The target is a death domain-containing protein from the sponge Amphimedon queenslandica, possibly a single domain of the full protein. The binder is a nanobody, numbered sequentially along its chain rather than by an antibody scheme.

Target sequence: MATPFVKESKRHQPLKIFDLDKILTLLKRHRFSSHRYYDLGLDLGLHSHTLHDIENKYYGDADRCLRECLIAWLLQRDSVMRGGPTYDALIQALRKMGANAVADGIEEDSKE

Starting nanobody: EVQLVESGGGLVQAGGSLRLSCVASGITDGITHMAWYRQPPGNERDWVATIVDDRTFYADSVKGRFTVSRDNAKNTLYLQMNSLEPEDTATYYCWDLLRGIWGQGTLVTVSS

Here is the predicted structure of the unmutated complex.
Amino acid sequence: MATPFVKESKRHQPLKIFDLDKILTLLKRHRFSSHRYYDLGLDLGLHSHTLHDIENKYYGDADRCLRECLIAWLLQRDSVMRGGPTYDALIQALRKMGANAVADGIEEDSKE
Amino acid sequence: EVQLVESGGGLVQAGGSLRLSCVASGITDGITHMAWYRQPPGNERDWVATIVDDRTFYADSVKGRFTVSRDNAKNTLYLQMNSLEPEDTATYYCWDLLRGIWGQGTLVTVSS
Repeated sequence: MATPFVKESKRHQPLKIFDLDKILTLLKRHRFSSHRYYDLGLDLGLHSHTLHDIENKYYGDADRCLRECLIAWLLQRDSVMRGGPTYDALIQALRKMGANAVADGIEEDSKE
Repeated sequence: EVQLVESGGGLVQAGGSLRLSCVASGITDGITHMAWYRQPPGNERDWVATIVDDRTFYADSVKGRFTVSRDNAKNTLYLQMNSLEPEDTATYYCWDLLRGIWGQGTLVTVSS
């Protein structure tokens, strides 16, 4: 019933700043730990100096650090990966950092 | 603790103007990442506008009619709404992107 469906357009649609809440909801639903924000940010294409500044500004508050990383990514503050911010880019970054269960969950939700 | 309180809603004739305010309390480091959303009766919340530092972003449906701004001295976010249409009828919410908190909302009703 679930088709091996050609409609991957949602996965490749450009994400915007107003998608932040949906992205955070998906990450929490699939139990992504906010403490891993730095690795996620690197794999999403943020520069290390951007992540270091976020870490210093919000030290001890992993949730704010994660939010600021995602905001910076969605606004393309650094030269992010080619193709811009998409669910596909998020899924690939999660897999690269070994968060495969989170990536699998988001991938399944994004087919809808 | 940070709290957001919206005000300025009310009943207005089509073509009229309103200015909404969102006052943030408990702030020590400013309201630099803020957004307005609205929820029309019986519908989901829709994004209206976002301000991040000095950059502003608008939904296509309000571009040219609405202006988001803030006054950091008063810890207040504003939404100037001009050329109001009945389709703008909604409860308007402010959202702090970094802290992940919403205000309680203020109702705007635009009569034809």

The site lies on the target's helices and combines nonpolar residues (Ile17, Phe18, Leu20, Ile71, Leu75) with Tyr58 and the charged Asp21, Arg64, Arg67 and Glu68. All structures and effects described here are computed predictions, untested by experiment. Each design makes one substitution in the parent sequence, the best binder so far, and is compared with it.

Adding Leu98Tyr to the binder should make binding much weaker. In CDR3, Leu98 rests against the target's Glu68 and Ile71. With tyrosine, no reliable bound structure emerges, which suggests that the longer, rigid side chain does not fit.

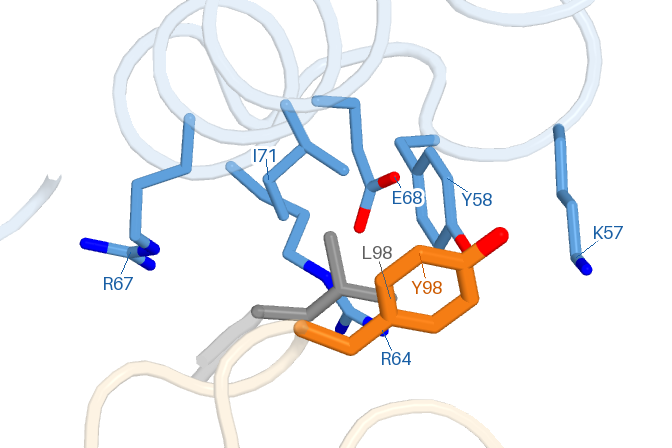
Leu98Tyr beside the target's Arg64, Glu68 and Ile71, with the old side chain in gray, the new in orange and target residues in blue. Throughout, dashed lines are the polar contacts of just the one model drawn; only those that persist from model to model count as bonds in the text.

The next design carries Gly100Ser, and the predicted outcome is a steep decline in binding. This CDR3 glycine only grazes the target's Arg67, and the serine variant cannot be placed with confidence. So slight a contact does not explain the loss.

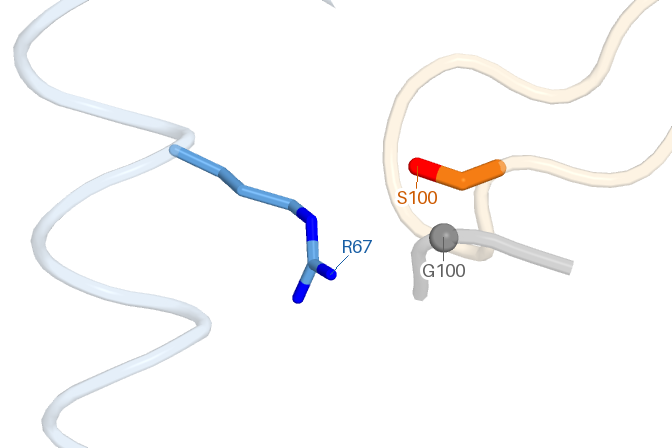
Gly100Ser beside the target's Arg67.

His33Tyr is expected to weaken binding greatly. In CDR1, His33 hydrogen-bonds to the target's Glu68 and lies against Ile71. The variant's binding mode is uncertain; the larger ring may be unable to reproduce that arrangement.

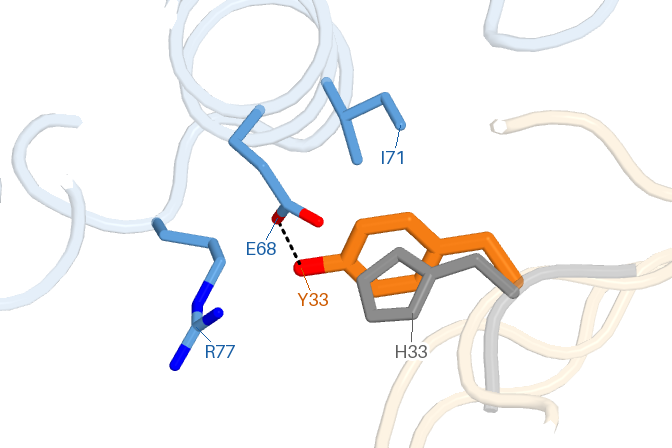
His33Tyr with the target's Glu68 and Ile71.

Gly100Asp makes the modelled binder hold the target far better. Where glycine hardly reached the target's Arg67, aspartate packs against it and forms a salt bridge. Neighbouring contacts rearrange, with the binder's Leu98 trading target Ile71 for Tyr58. Since neutral serine fared poorly, the charge probably matters. This design becomes the parent sequence.

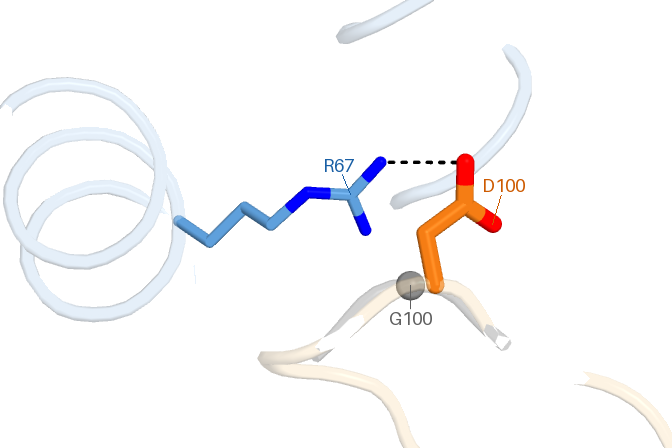
Gly100Asp beside the target's Arg67.

With Ala59Trp, predicted binding is about as tight as in the parent sequence. Neither residue at this CDR2 position keeps a steady contact with the target, and alanine is retained.

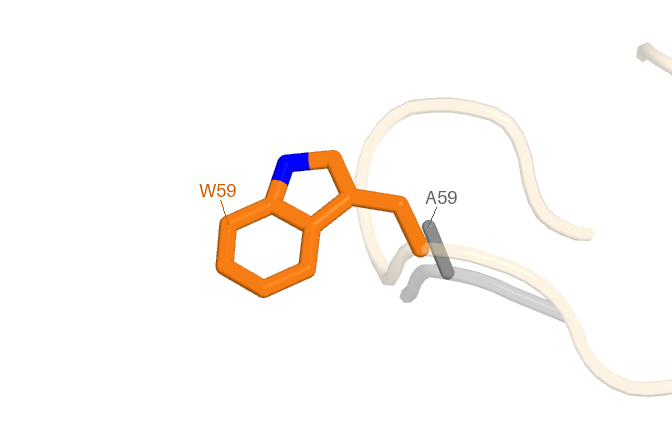
Ala59Trp, with no target residue near enough to be drawn.

Introducing Tyr58Asn into the binder should loosen binding considerably. This CDR2 tyrosine has no lasting target contact, yet with asparagine the binder shifts position and the new residue brushes the target's Ser9. The tyrosine may support the binder's own structure.

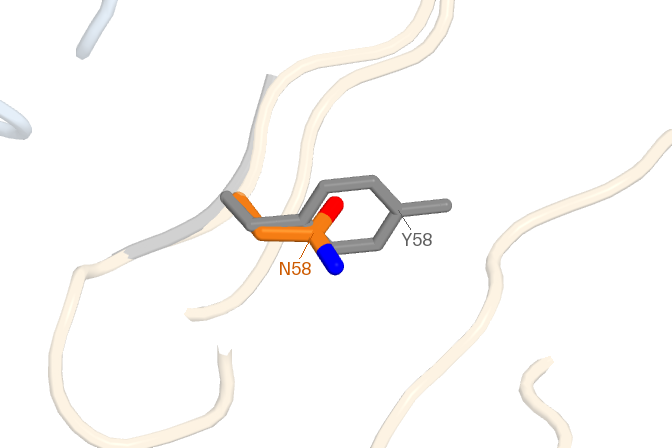
Tyr58Asn, with the old binder laid onto the new pose and no target residue close enough to show.

The substitution Phe57Glu brings a large predicted decline in binding. In CDR2, Phe57 lies against the target's Ile17 and Leu75. Glutamate yields no dependable complex, plausibly because a carboxylate is a poor partner for these hydrocarbon side chains.

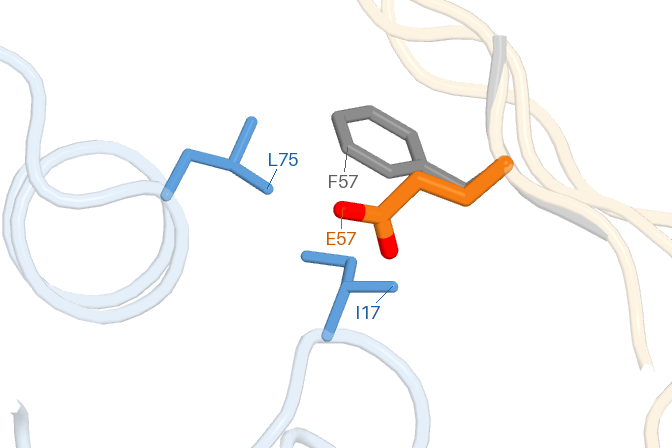
Phe57Glu, laid onto the earlier design's pose, with the target's Ile17 and Leu75.

The expectation for Thr50Val is stronger binding. Threonine at this CDR2 position contacts the target's Ile17, whereas valine contacts Phe18 as well. Exchanging a hydroxyl for a methyl group likely suits this nonpolar patch without adding bulk. In the binder's framework, Tyr37 gains a hydrogen bond to target Asp21, while Trp47 bonds to the backbone of Phe18 and packs against Leu20. Valine is carried forward.

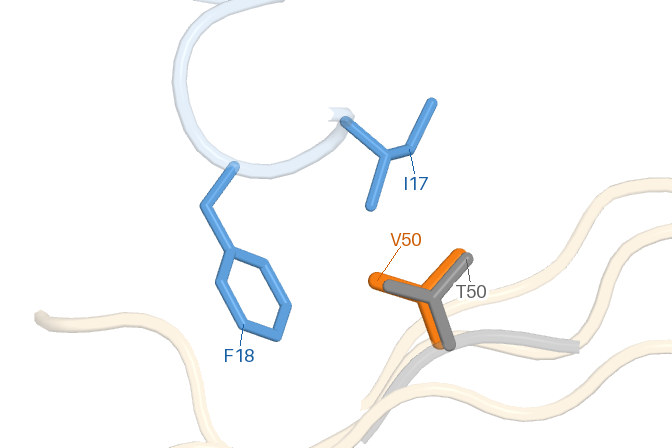
Thr50Val with the target's Ile17 and Phe18.

Trp95Lys gives a binder computed to bind better. The CDR3 tryptophan only skims the target's Asp21 and Arg67, while lysine forms a salt bridge with Asp21. That pairing apparently outweighs the loss of a hydrogen bond between binder Trp47 and the same aspartate. Lysine joins the parent sequence.

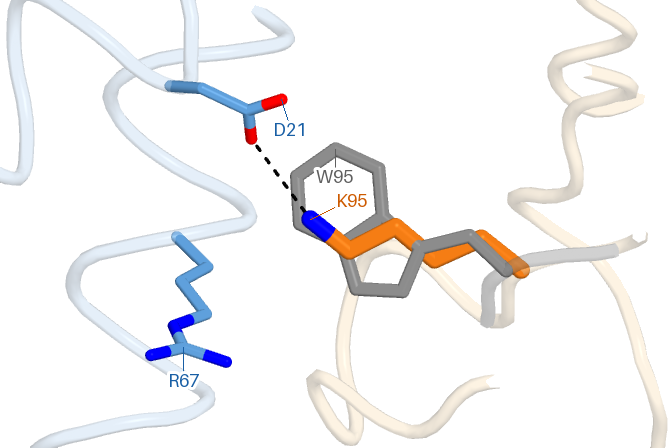
Trp95Lys with the target's Asp21 and Arg67.

With the reversion Asp100Gly, the target is predicted to be held much more loosely. The salt bridge to its Arg67 disappears, as do the recently gained hydrogen bonds from binder Tyr37 and Trp47. The aspartate thus seems to steady the wider interface, and it stays.

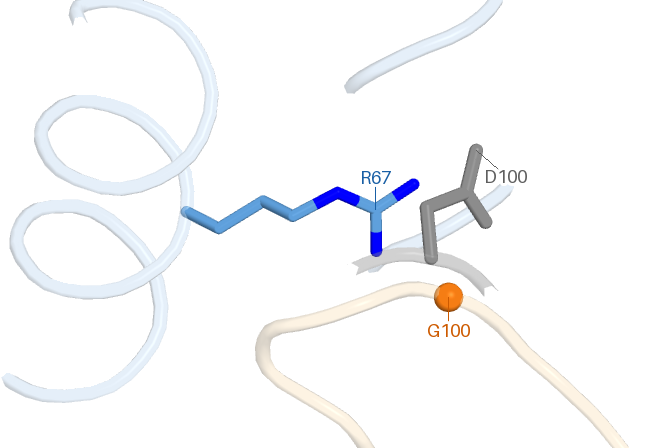
Asp100Gly beside the target's Arg67.

Adding Phe57Leu should make binding far weaker. Phenylalanine covers the target's Ile17 and Leu75, but leucine scarcely reaches Leu75, and the same two framework hydrogen bonds are lost. Taken with the glutamate result, this suggests that the position needs the ring's breadth as well as its nonpolar character.

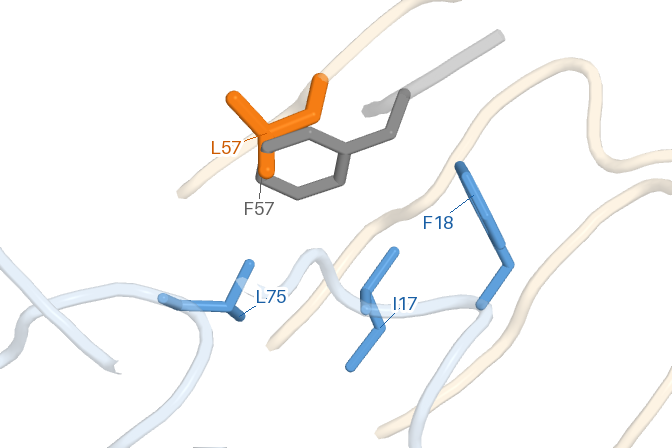
Phe57Leu with the target's Ile17, Phe18 and Leu75.

Another design carries Leu98Trp, for which the computed outcome is a sharp fall in binding. Leucine now sits among the target's Tyr58, Arg64, Arg67 and Glu68. Tryptophan, like tyrosine, leaves the binding mode unresolved, and is probably too bulky.

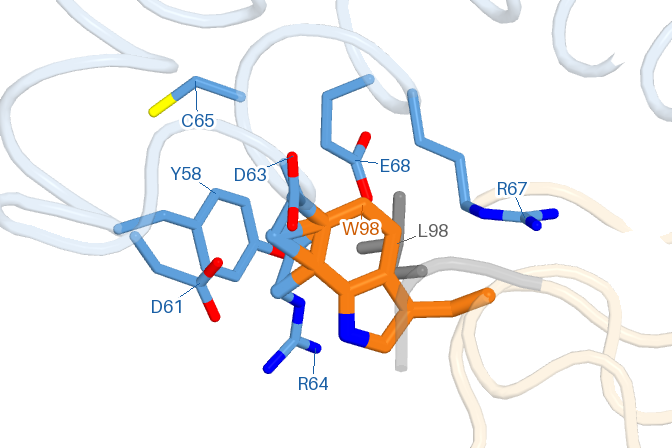
Leu98Trp among the target's Tyr58, Arg64, Arg67 and Glu68.

Asp29Glu is expected to leave binding essentially unchanged. The CDR1 aspartate forms a salt bridge with the target's Arg64, which glutamate only grazes. This ion pair evidently contributes little, and the parent sequence stands.

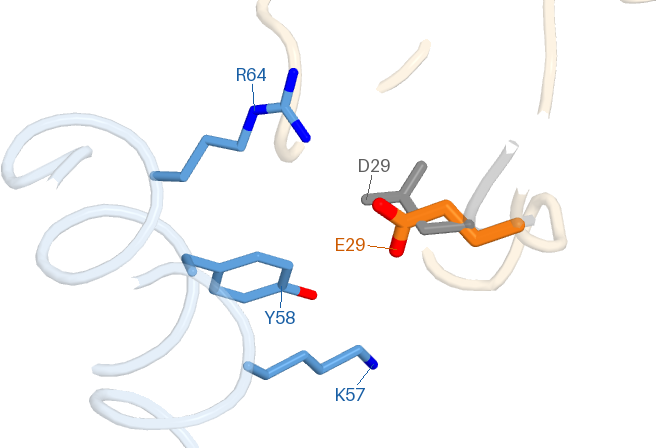
Asp29Glu near the target's Tyr58 and Arg64.

Leu97Tyr makes the modelled binder bind far worse. In CDR3, Leu97 packs against the target's Ile71. No trustworthy placement is found for the variant, perhaps because a large ring with a polar tip cannot settle into this nonpolar spot.

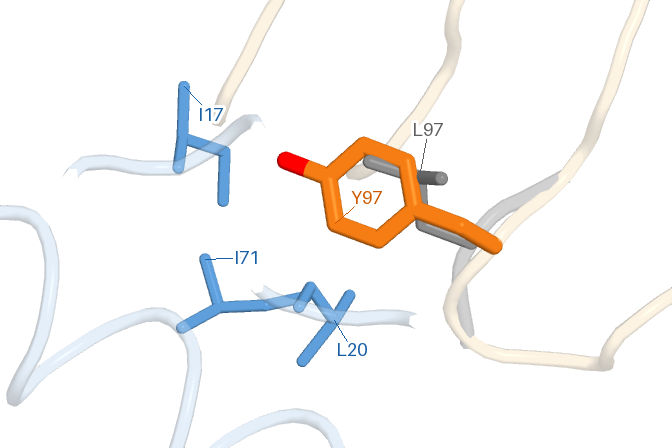
Leu97Tyr, laid onto the earlier design's pose, with the target's Ile17, Leu20 and Ile71.

With Ala59Trp, tried again in the current parent sequence, predicted binding is tighter. Alanine now lies just within reach of the target's Phe18, and tryptophan packs against it. The parent has acquired Thr50Val+Trp95Lys since the earlier, neutral attempt, and these may have brought the position close enough for a large side chain to help. Tryptophan is kept.

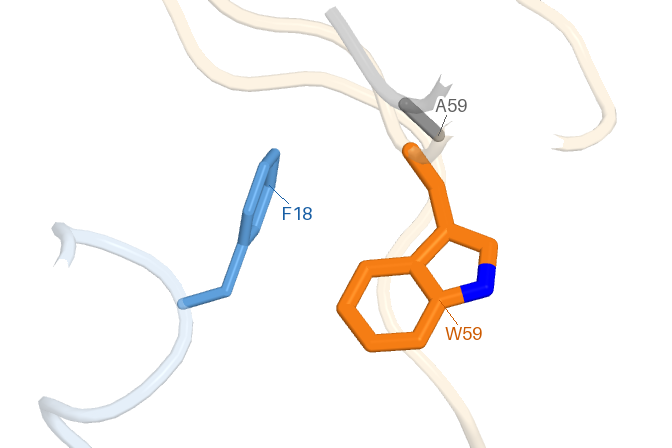
Ala59Trp beside the target's Phe18.

Introducing Val50Phe should weaken binding greatly. Phenylalanine still contacts the target's Ile17 and Phe18, but binder Trp47 loses its hydrogen bond to the Phe18 backbone and its packing against Leu20 and Asp21. The extra bulk seems to push this framework residue away from the target.

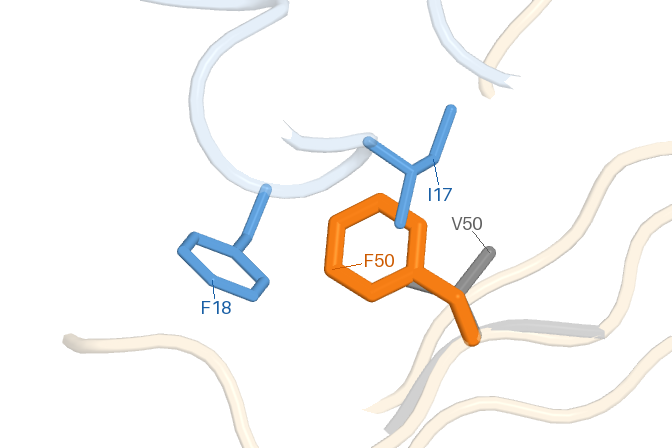
Val50Phe with the target's Ile17 and Phe18.

The substitution Leu98Arg produces a large predicted drop in binding. Leucine packs against the target's Tyr58, Arg67 and Glu68, whereas arginine gives no credible bound structure. Nearby target arginines may repel it, but size is the simpler inference, since all three larger replacements fare badly.

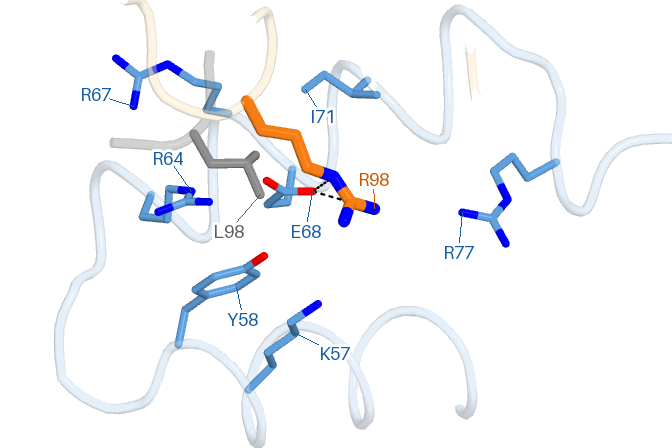
Leu98Arg among the target's Tyr58, Arg64, Arg67 and Glu68.

The expectation for Trp59Ile is little change in binding. Isoleucine packs against the target's Phe18 as tryptophan does, so a sizeable nonpolar side chain appears sufficient, aromatic or not. Tryptophan remains.

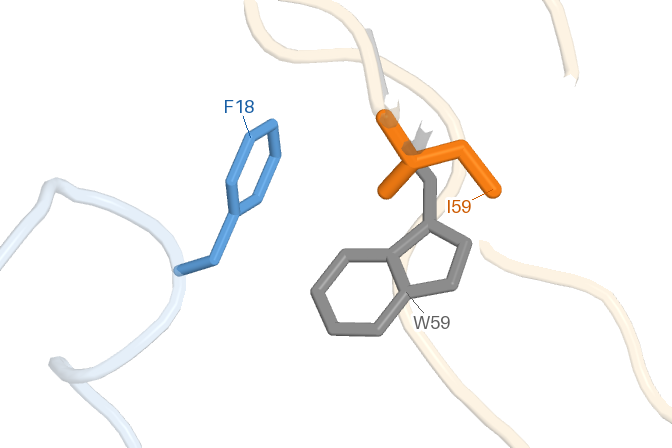
Trp59Ile beside the target's Phe18.

The best design overall is Thr50Val+Ala59Trp+Trp95Lys+Gly100Asp. Its interface is modelled with confidence, and it is predicted to bind far better than the starting nanobody.

Final nanobody: EVQLVESGGGLVQAGGSLRLSCVASGITDGITHMAWYRQPPGNERDWVAVIVDDRTFYWDSVKGRFTVSRDNAKNTLYLQMNSLEPEDTATYYCKDLLRDIWGQGTLVTVSS

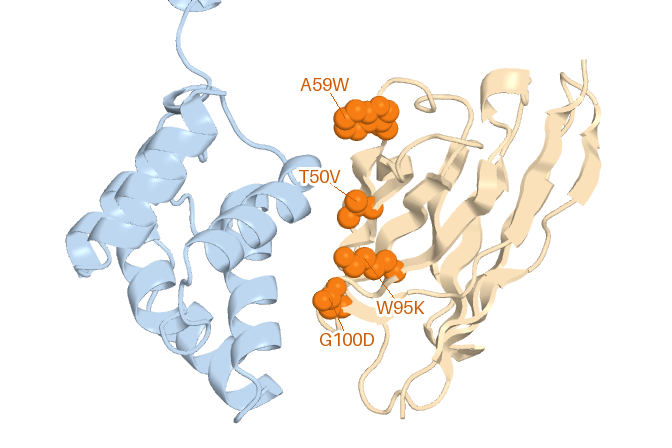
The final complex, with the target in pale blue, the binder in pale orange and side chains that differ from the start as orange spheres.

The predictions favor a binder that pairs with the target's charges and fits closely over its nonpolar patch. In CDR3, they favor Asp100 opposite target Arg67 and Lys95 opposite target Asp21; the salt bridge from binder Asp29 to Arg64 seems dispensable. Over the target's Ile17, Phe18 and Leu75, they favor small, nonpolar valine at binder position 50 and phenylalanine at 57. Tryptophan or isoleucine at 59 adds packing against Phe18, though tryptophan helped only once the other substitutions were in place. Framework Tyr37 and Trp47 complete this face with hydrogen bonds to target Asp21 and the Phe18 backbone.

The predictions also favor keeping the binder's His33, Leu97 and Leu98 against the stretch from target Arg67 to Ile71, and keeping its Tyr58 despite the lack of steady contact. They argue against bulky replacements at 33, 50, 97 and 98, a smaller or acidic residue at 57, and glycine or serine at 100.